# Substitutions in a minibinder against a Gluconobacter Secretin/TonB domain protein

The target was a Secretin/TonB short N-terminal domain-containing protein from Gluconobacter. The site consisted mainly of strands and their adjoining loops, and a 93-residue minibinder faced it with its third and fourth helices.

Target sequence: MLLVGMVSPTSAHAPQGMLSCETEKQPVNIPSMPLARAIEILSRQTGCPVLIDPILMDGRTSAAVKGAYTPQVALLHLFGSVHIDVTATVSGLSVSPLDAAALTSGDTRSGLRSAP

Starting binder: MKRTRFQLGGDAMNIEFFAERFPGELAERLARIGELLERAEEDERFLRERIDEIHRLLFETKARSRGNPELREAMREFFALFIELYMRVRRQQ

Structure prediction before any mutation:
Amino acid sequence: MLLVGMVSPTSAHAPQGMLSCETEKQPVNIPSMPLARAIEILSRQTGCPVLIDPILMDGRTSAAVKGAYTPQVALLHLFGSVHIDVTATVSGLSVSPLDAAALTSGDTRSGLRSAP
Amino acid sequence: MKRTRFQLGGDAMNIEFFAERFPGELAERLARIGELLERAEEDERFLRERIDEIHRLLFETKARSRGNPELREAMREFFALFIELYMRVRRQQ
Repeated sequence: MLLVGMVSPTSAHAPQGMLSCETEKQPVNIPSMPLARAIEILSRQTGCPVLIDPILMDGRTSAAVKGAYTPQVALLHLFGSVHIDVTATVSGLSVSPLDAAALTSGDTRSGLRSAP
Repeated sequence: MKRTRFQLGGDAMNIEFFAERFPGELAERLARIGELLERAEEDERFLRERIDEIHRLLFETKARSRGNPELREAMREFFALFIELYMRVRRQQ
């Protein structure tokens, strides 16, 4: 069994109690690409599933993201600091529109930090 | 019948809970989502047949949670389970 490292920290049913899609920073280096692909890459690298209505990704190109970020913050950066709300749960991240009309503010970074 | 699968602040999230806190249409929608999720957890065929409907209901209802912390917390509980169920279906595709 060549997956010995995978077995030793887990009890076969491994609820990853240390999964923290809000707080654990990790290196992220995802170039600009179709948004759906970028999110898939982020989800795979971080182990954080991302639930998102495909219409929010349709026709969009991600921002490039390079740096040390939590999965939640990295996901926000892929959208280019736009018009989304991220709900973090113990099971992963959920993306929804913040409000199609409410995103008239050009400085969404400040708004996103104060209220999801 | 008083299912404790979903709780908010120690209270079971059933139709009576929602009716006390939210307008009638919203309370009914929340109770329906809870029932769909509990059924989907128990019945994989039901989950596969209804996963898109449940997903849409969750997103539509979440859009109404802005400025309503209690609704937002209820939706968080629903999304936690739904994400696990969604990933179950996605991995088998």

On the target, the site ran from Pro49 to Pro54, a largely hydrophobic stretch, and from Asp85 to Ala100, a stretch rich in serine and threonine. All structures were computer-generated, and the effects on binding were predicted from them rather than measured. Each trial made one substitution in the template, meaning the best design up to that point.

## Trial 1: glutamate 84 to arginine

The binder's Glu84, on helix 4, only grazed target Ser91. In a word, the predicted effect of arginine here was neutral. The binder shifted, but Arg84 made the same glancing contact, suggesting that charge mattered little at this edge. The template was unchanged.

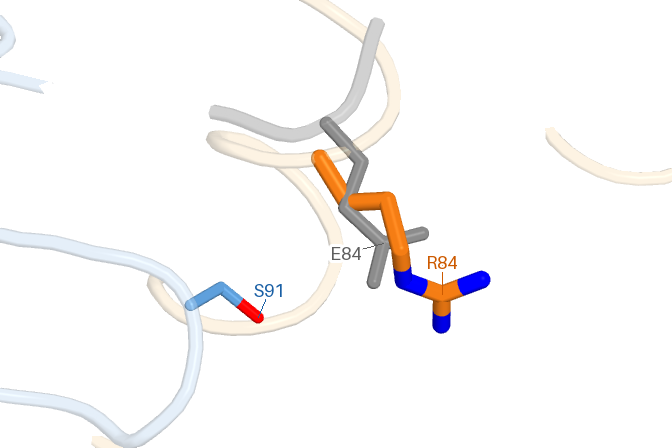
Glutamate 84 to arginine beside target Ser91, with the old side chain gray, the new one orange and target residues blue. The close-ups each come from a single predicted structure, whose polar contacts are dashed; the description keeps to bonds found in a majority of the models.

## Trial 2: lysine 62 to leucine

Lys62, on binder helix 3, formed a salt bridge with target Asp85 and hydrogen bonds with Thr87 and Ser96. The leucine mutant was expected to bind far less avidly than the template and was dropped. It could not be placed reliably on the target, probably because a hydrocarbon side chain can supply none of those polar bonds.

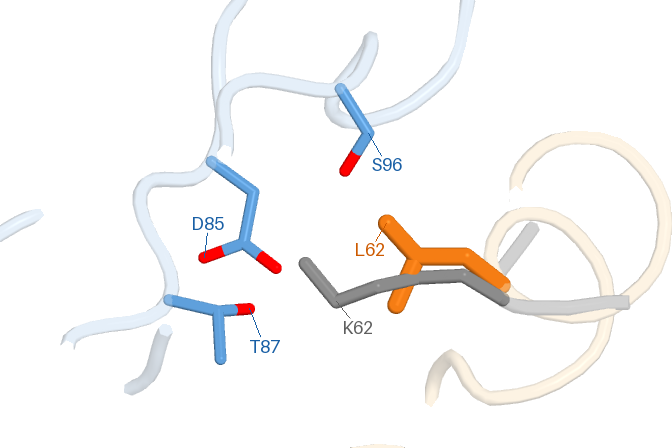
Lysine 62 to leucine, overlaid on the template's pose, with target Asp85, Thr87 and Ser96.

## Trial 3: arginine 90 to glutamate

Arg90, late in binder helix 4, had no consistent partner on the target. Following the change to glutamate, the target was predicted to be bound about as well as by the template. The binder moved and Glu90 rested against target Met6, a contact that apparently added little. The substitution was not kept.

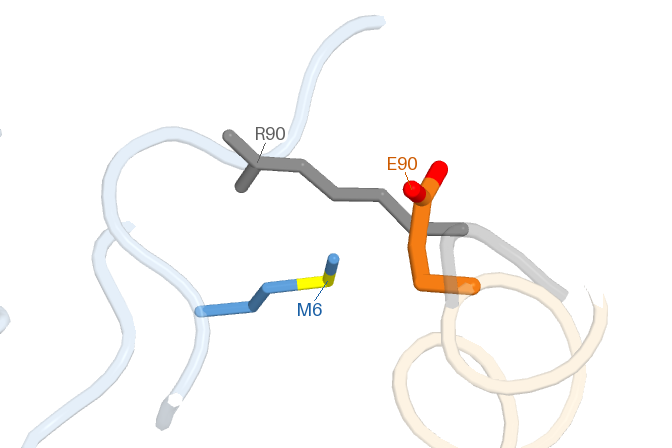
Arginine 90 to glutamate near target Met6, with the old binder overlaid on the new pose.

## Trial 4: isoleucine 83 to arginine

Ile83, on binder helix 4, nestled among target Pro49, Leu51, Ser91 and Gly92. Basically, arginine pushed predicted binding steeply downward, so isoleucine stayed. No dependable complex emerged, and a long, charged side chain likely fitted poorly into this mostly nonpolar spot.

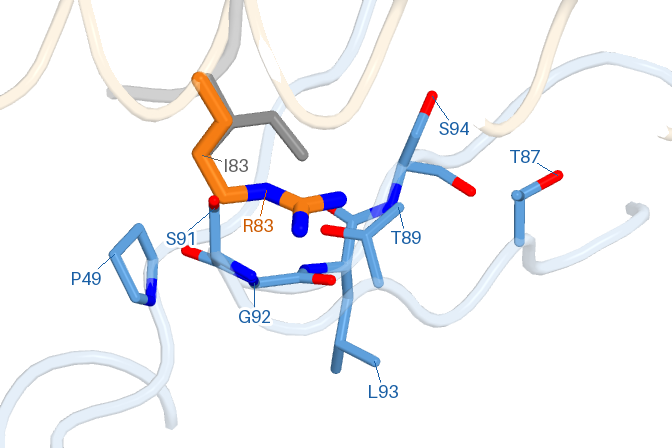
Isoleucine 83 to arginine on the template's pose, with target residues including Pro49, Ser91 and Gly92.

## Trial 5: tyrosine 86 to isoleucine

Tyr86, a turn further along binder helix 4, lay against target Leu51. With isoleucine there, the binder was predicted to bind much more weakly and was set aside. Its position was uncertain, but the shorter, branched side chain may have lacked the ring's reach toward Leu51.

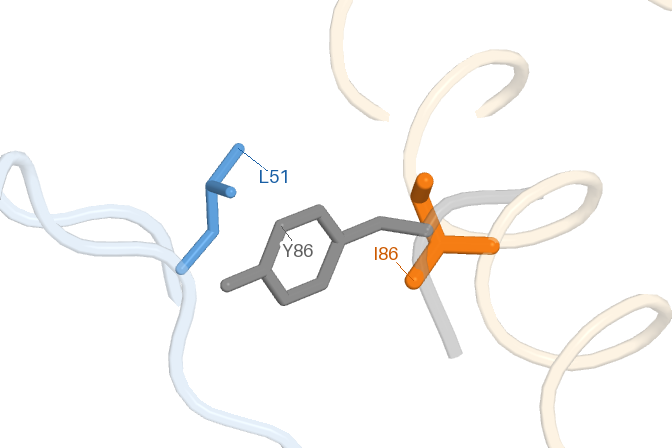
Tyrosine 86 to isoleucine on the template's pose, beside target Leu51.

## Trial 6: isoleucine 83 to valine

Valine removed one carbon from binder Ile83, which touched target Pro49, Leu51, Ser91 and Gly92. In this mutant, computed binding was greatly diminished, and the template stood. No trustworthy arrangement was found. Together with the arginine result, this suggested that the spot required a close fit as well as hydrophobicity.

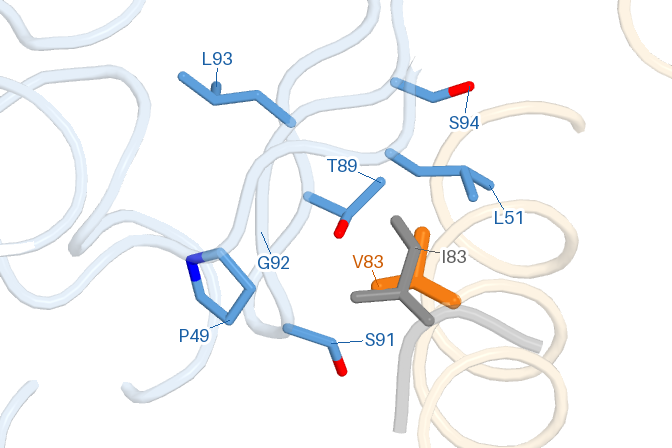
Isoleucine 83 to valine, with target residues including Pro49, Leu51, Ser91 and Gly92.

## Trial 7: phenylalanine 82 to tyrosine

Phe82, on binder helix 4, also leaned on target Leu51, and tyrosine added a hydroxyl to its ring. Summed up briefly, the prediction was much worse. The variant had no well-defined placement and was discarded. Perhaps the hydroxyl crowded its neighbors or was buried without a hydrogen-bond partner.

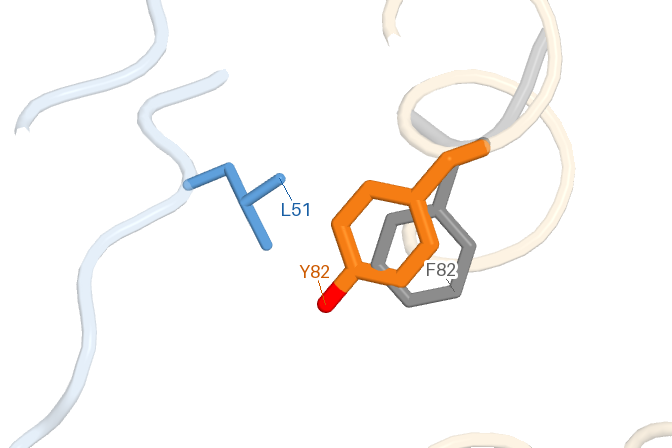
Phenylalanine 82 to tyrosine on the template's pose, beside target Leu51.

## Trial 8: histidine 55 to arginine

His55, on binder helix 3, touched only Leu51 of the target. The arginine mutant was expected to bind far more avidly than the template. In a shifted pose, Arg55 kept the Leu51 contact, reached target Pro54 and hydrogen-bonded to the backbone of Ile52, while binder Phe59 also met Pro54. Arginine's length probably let it lie along the hydrophobic surface while its tip bonded to the strand. This design became the template.

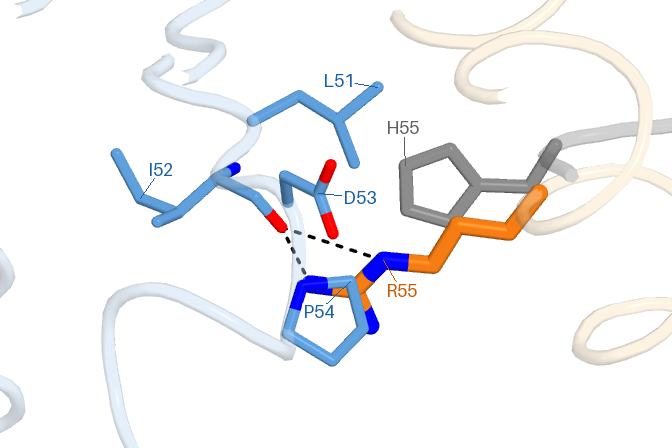
Histidine 55 to arginine, with target Leu51, Ile52, Asp53 and Pro54.

## Trial 9: alanine 74 to isoleucine

Ala74, on binder helix 4, made no lasting contact with the target. Following the change to isoleucine, the target was predicted to be bound far worse than by the template, so alanine remained. The pose shifted, yet Ile74 gained no steady partner, leaving the loss unexplained by contacts. The extra bulk may have disturbed the binder's own packing.

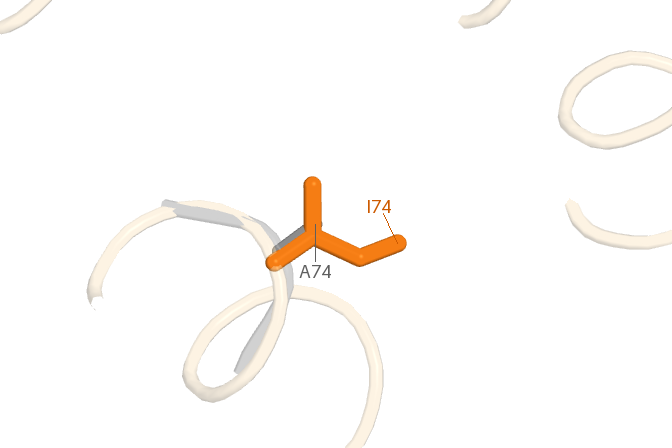
Alanine 74 to isoleucine, with the old binder overlaid on the new pose and no target residue near enough to draw.

## Trial 10: phenylalanine 59 to isoleucine

Phe59, on binder helix 3, covered target Leu51, Ile52, Asp53, Pro54 and Ser96. Isoleucine drove modelled binding sharply downward and was rejected. No convincing complex formed, plausibly because a smaller side chain could not span both stretches of the site as the ring had.

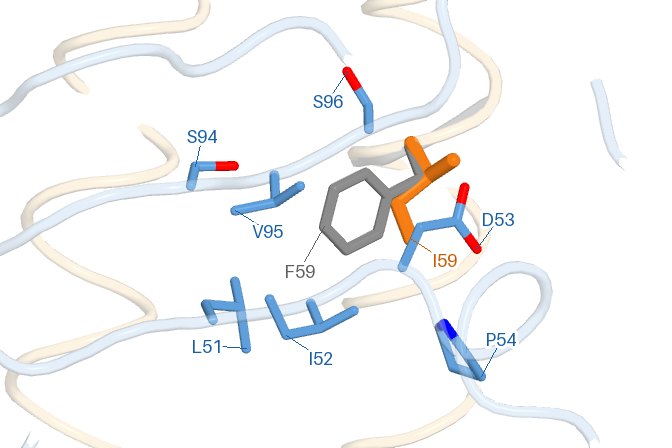
Phenylalanine 59 to isoleucine on the template's pose, with target Leu51 to Pro54 and Ser94 to Ser96.

## Trial 11: glutamate 84 to glutamine

Binder Glu84 still just brushed target Ser91, and glutamine removed its charge while keeping its size. Following this substitution, the binder was predicted to bind much more weakly and was not retained. It could not be positioned with confidence. So faint a contact did not explain the drop, especially as arginine had been tolerated in the earlier template.

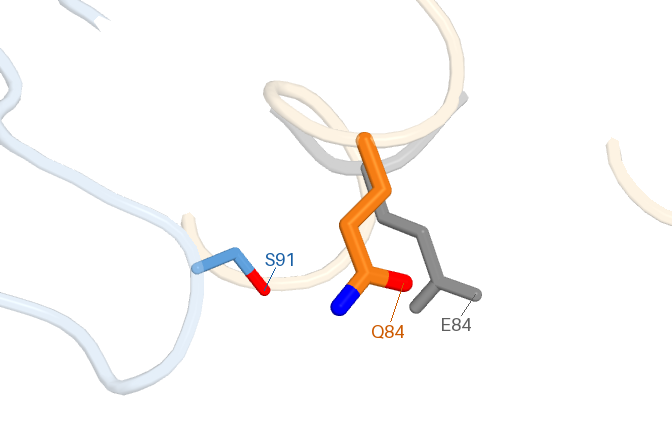
Glutamate 84 to glutamine on the template's pose, beside target Ser91.

## Trial 12: lysine 62 to leucine, alongside Arg55

In this template, binder Lys62 hydrogen-bonded only to target Ser96. In the leucine mutant, predicted binding was again severely diminished, and lysine stayed. Once more there was no reliable pose, implying that the polar tip mattered even with fewer apparent partners.

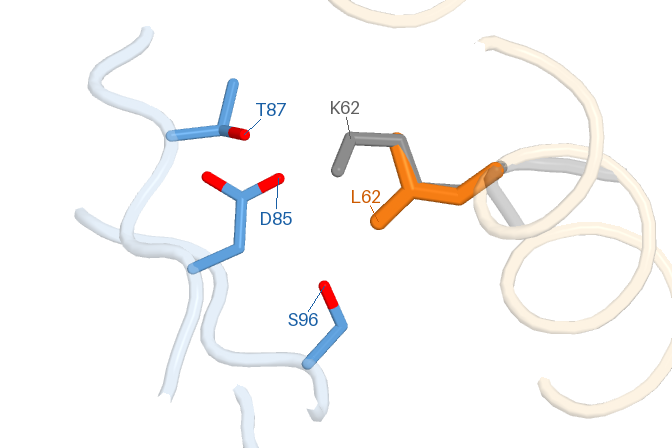
Lysine 62 to leucine on the Arg55 template's pose, with target Asp85, Thr87 and Ser96.

## Trial 13: arginine 91 to methionine

Arg91, near the end of binder helix 4, had no stable contact with the target. The computed verdict on methionine was, in short, far worse, and the template held. The variant found no clear placement, a result that the interface contacts could not account for.

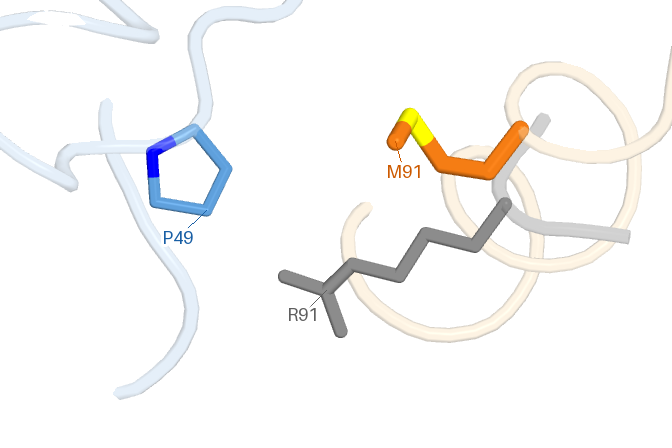
Arginine 91 to methionine on the template's pose, with target Pro49.

## Trial 14: phenylalanine 79 to asparagine

Phe79, on binder helix 4, pressed against target Leu51 and Ser94. The asparagine mutant was expected to bind much less avidly than the template and was abandoned. Its pose was unresolved. A small polar amide presumably could not replace the ring's cover over Leu51.

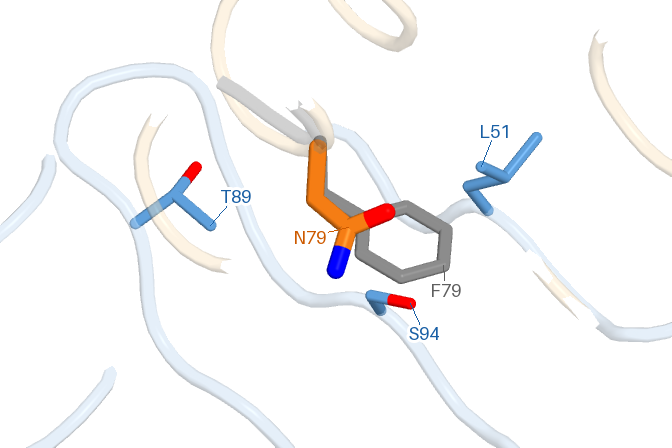
Phenylalanine 79 to asparagine on the template's pose, with target Leu51, Thr89 and Ser94.

## Trial 15: glutamate 84 to proline

Proline replaced binder Glu84, which skimmed target Ser91 from helix 4. Following this change, the target was predicted to be bound better than by the template. Pro84 settled against Ser91, binder Lys62 gained packing with target Asp85, and binder Met87 reached target Val50, although Phe59 lost its contact with target Pro54.

Proline lacks a backbone amide hydrogen and often bends or breaks helices. Here it may have adjusted the helix favorably, since loss of charge alone would not explain why glutamine fared so differently. This design became the template.

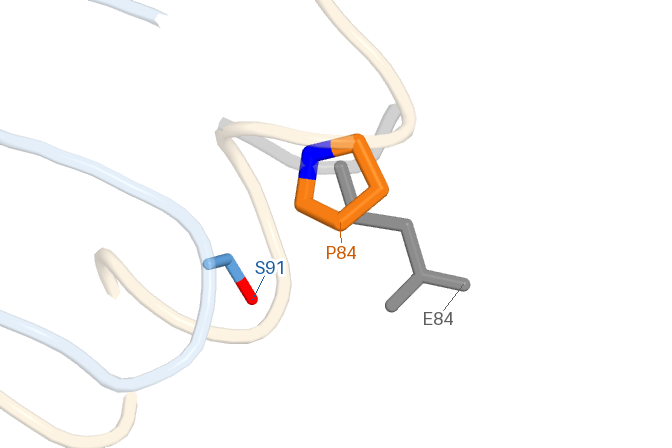
Glutamate 84 to proline beside target Ser91.

## Trial 16: lysine 62 to tyrosine

Binder Lys62 now hydrogen-bonded to the target backbone at Asp85 and Ser94 and to the side chains of Thr87, Ser94 and Ser96. Basically, tyrosine pushed predicted binding downward, and it was not adopted. Tyr62 bonded to Asp85 and Thr87 and lay against Ser96, but lost the bonds to the backbone and both serines. Its hydroxyl seemed a partial stand-in for lysine's charged tip, which leucine could not offer.

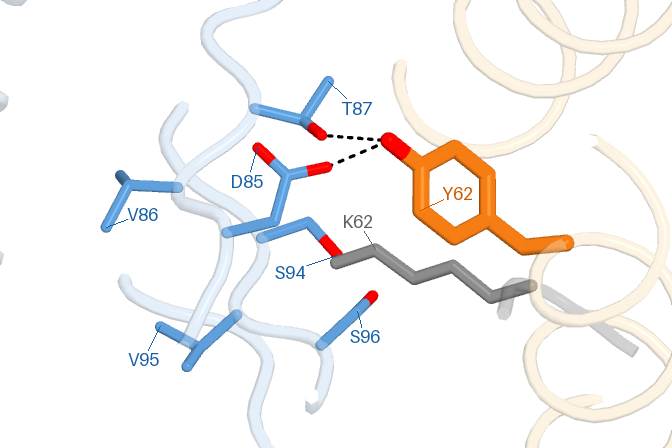
Lysine 62 to tyrosine, with target residues including Asp85, Thr87, Ser94 and Ser96.

## The resulting design

The best design carried histidine 55 to arginine and glutamate 84 to proline. It was predicted to bind far better than the starting binder, and its interface was modelled with confidence.

Final binder: MKRTRFQLGGDAMNIEFFAERFPGELAERLARIGELLERAEEDERFLRERIDEIRRLLFETKARSRGNPELREAMREFFALFIPLYMRVRRQQ

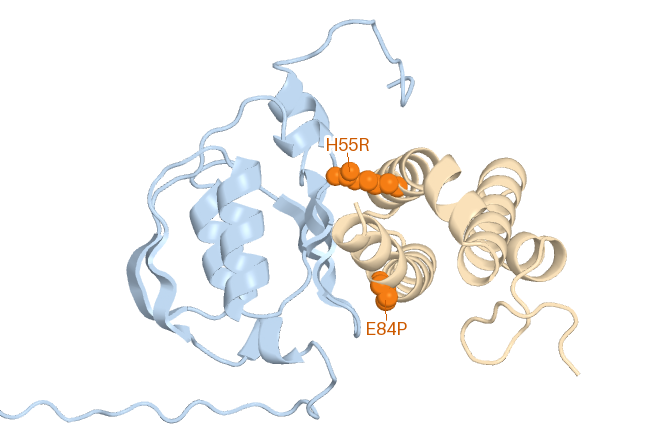
The whole final complex, with the target pale blue, the binder pale orange and the substituted Arg55 and Pro84 side chains as orange spheres.

## What this target wants from a binder

The predictions favored close hydrophobic packing around target Leu51, with phenylalanines at binder positions 59, 79 and 82, tyrosine at 86 and isoleucine at 83. They also favored two long, basic side chains: Arg55 to reach the backbone of target Ile52, and Lys62 to engage target Asp85, Thr87, Ser94 and Ser96. Proline was the best residue tried at binder position 84. The binder's Arg66, Arg72 and Arg76 added polar contacts in the final model, but their importance was untested.

The predictions argued against shrinking the side chains at 59, 79, 83 and 86, adding polar groups at 79, 82 or 83, and removing the amine at 62. They also disfavored isoleucine at 74, glutamine at 84 and methionine at 91, so positions with little or no target contact should not be assumed free to change.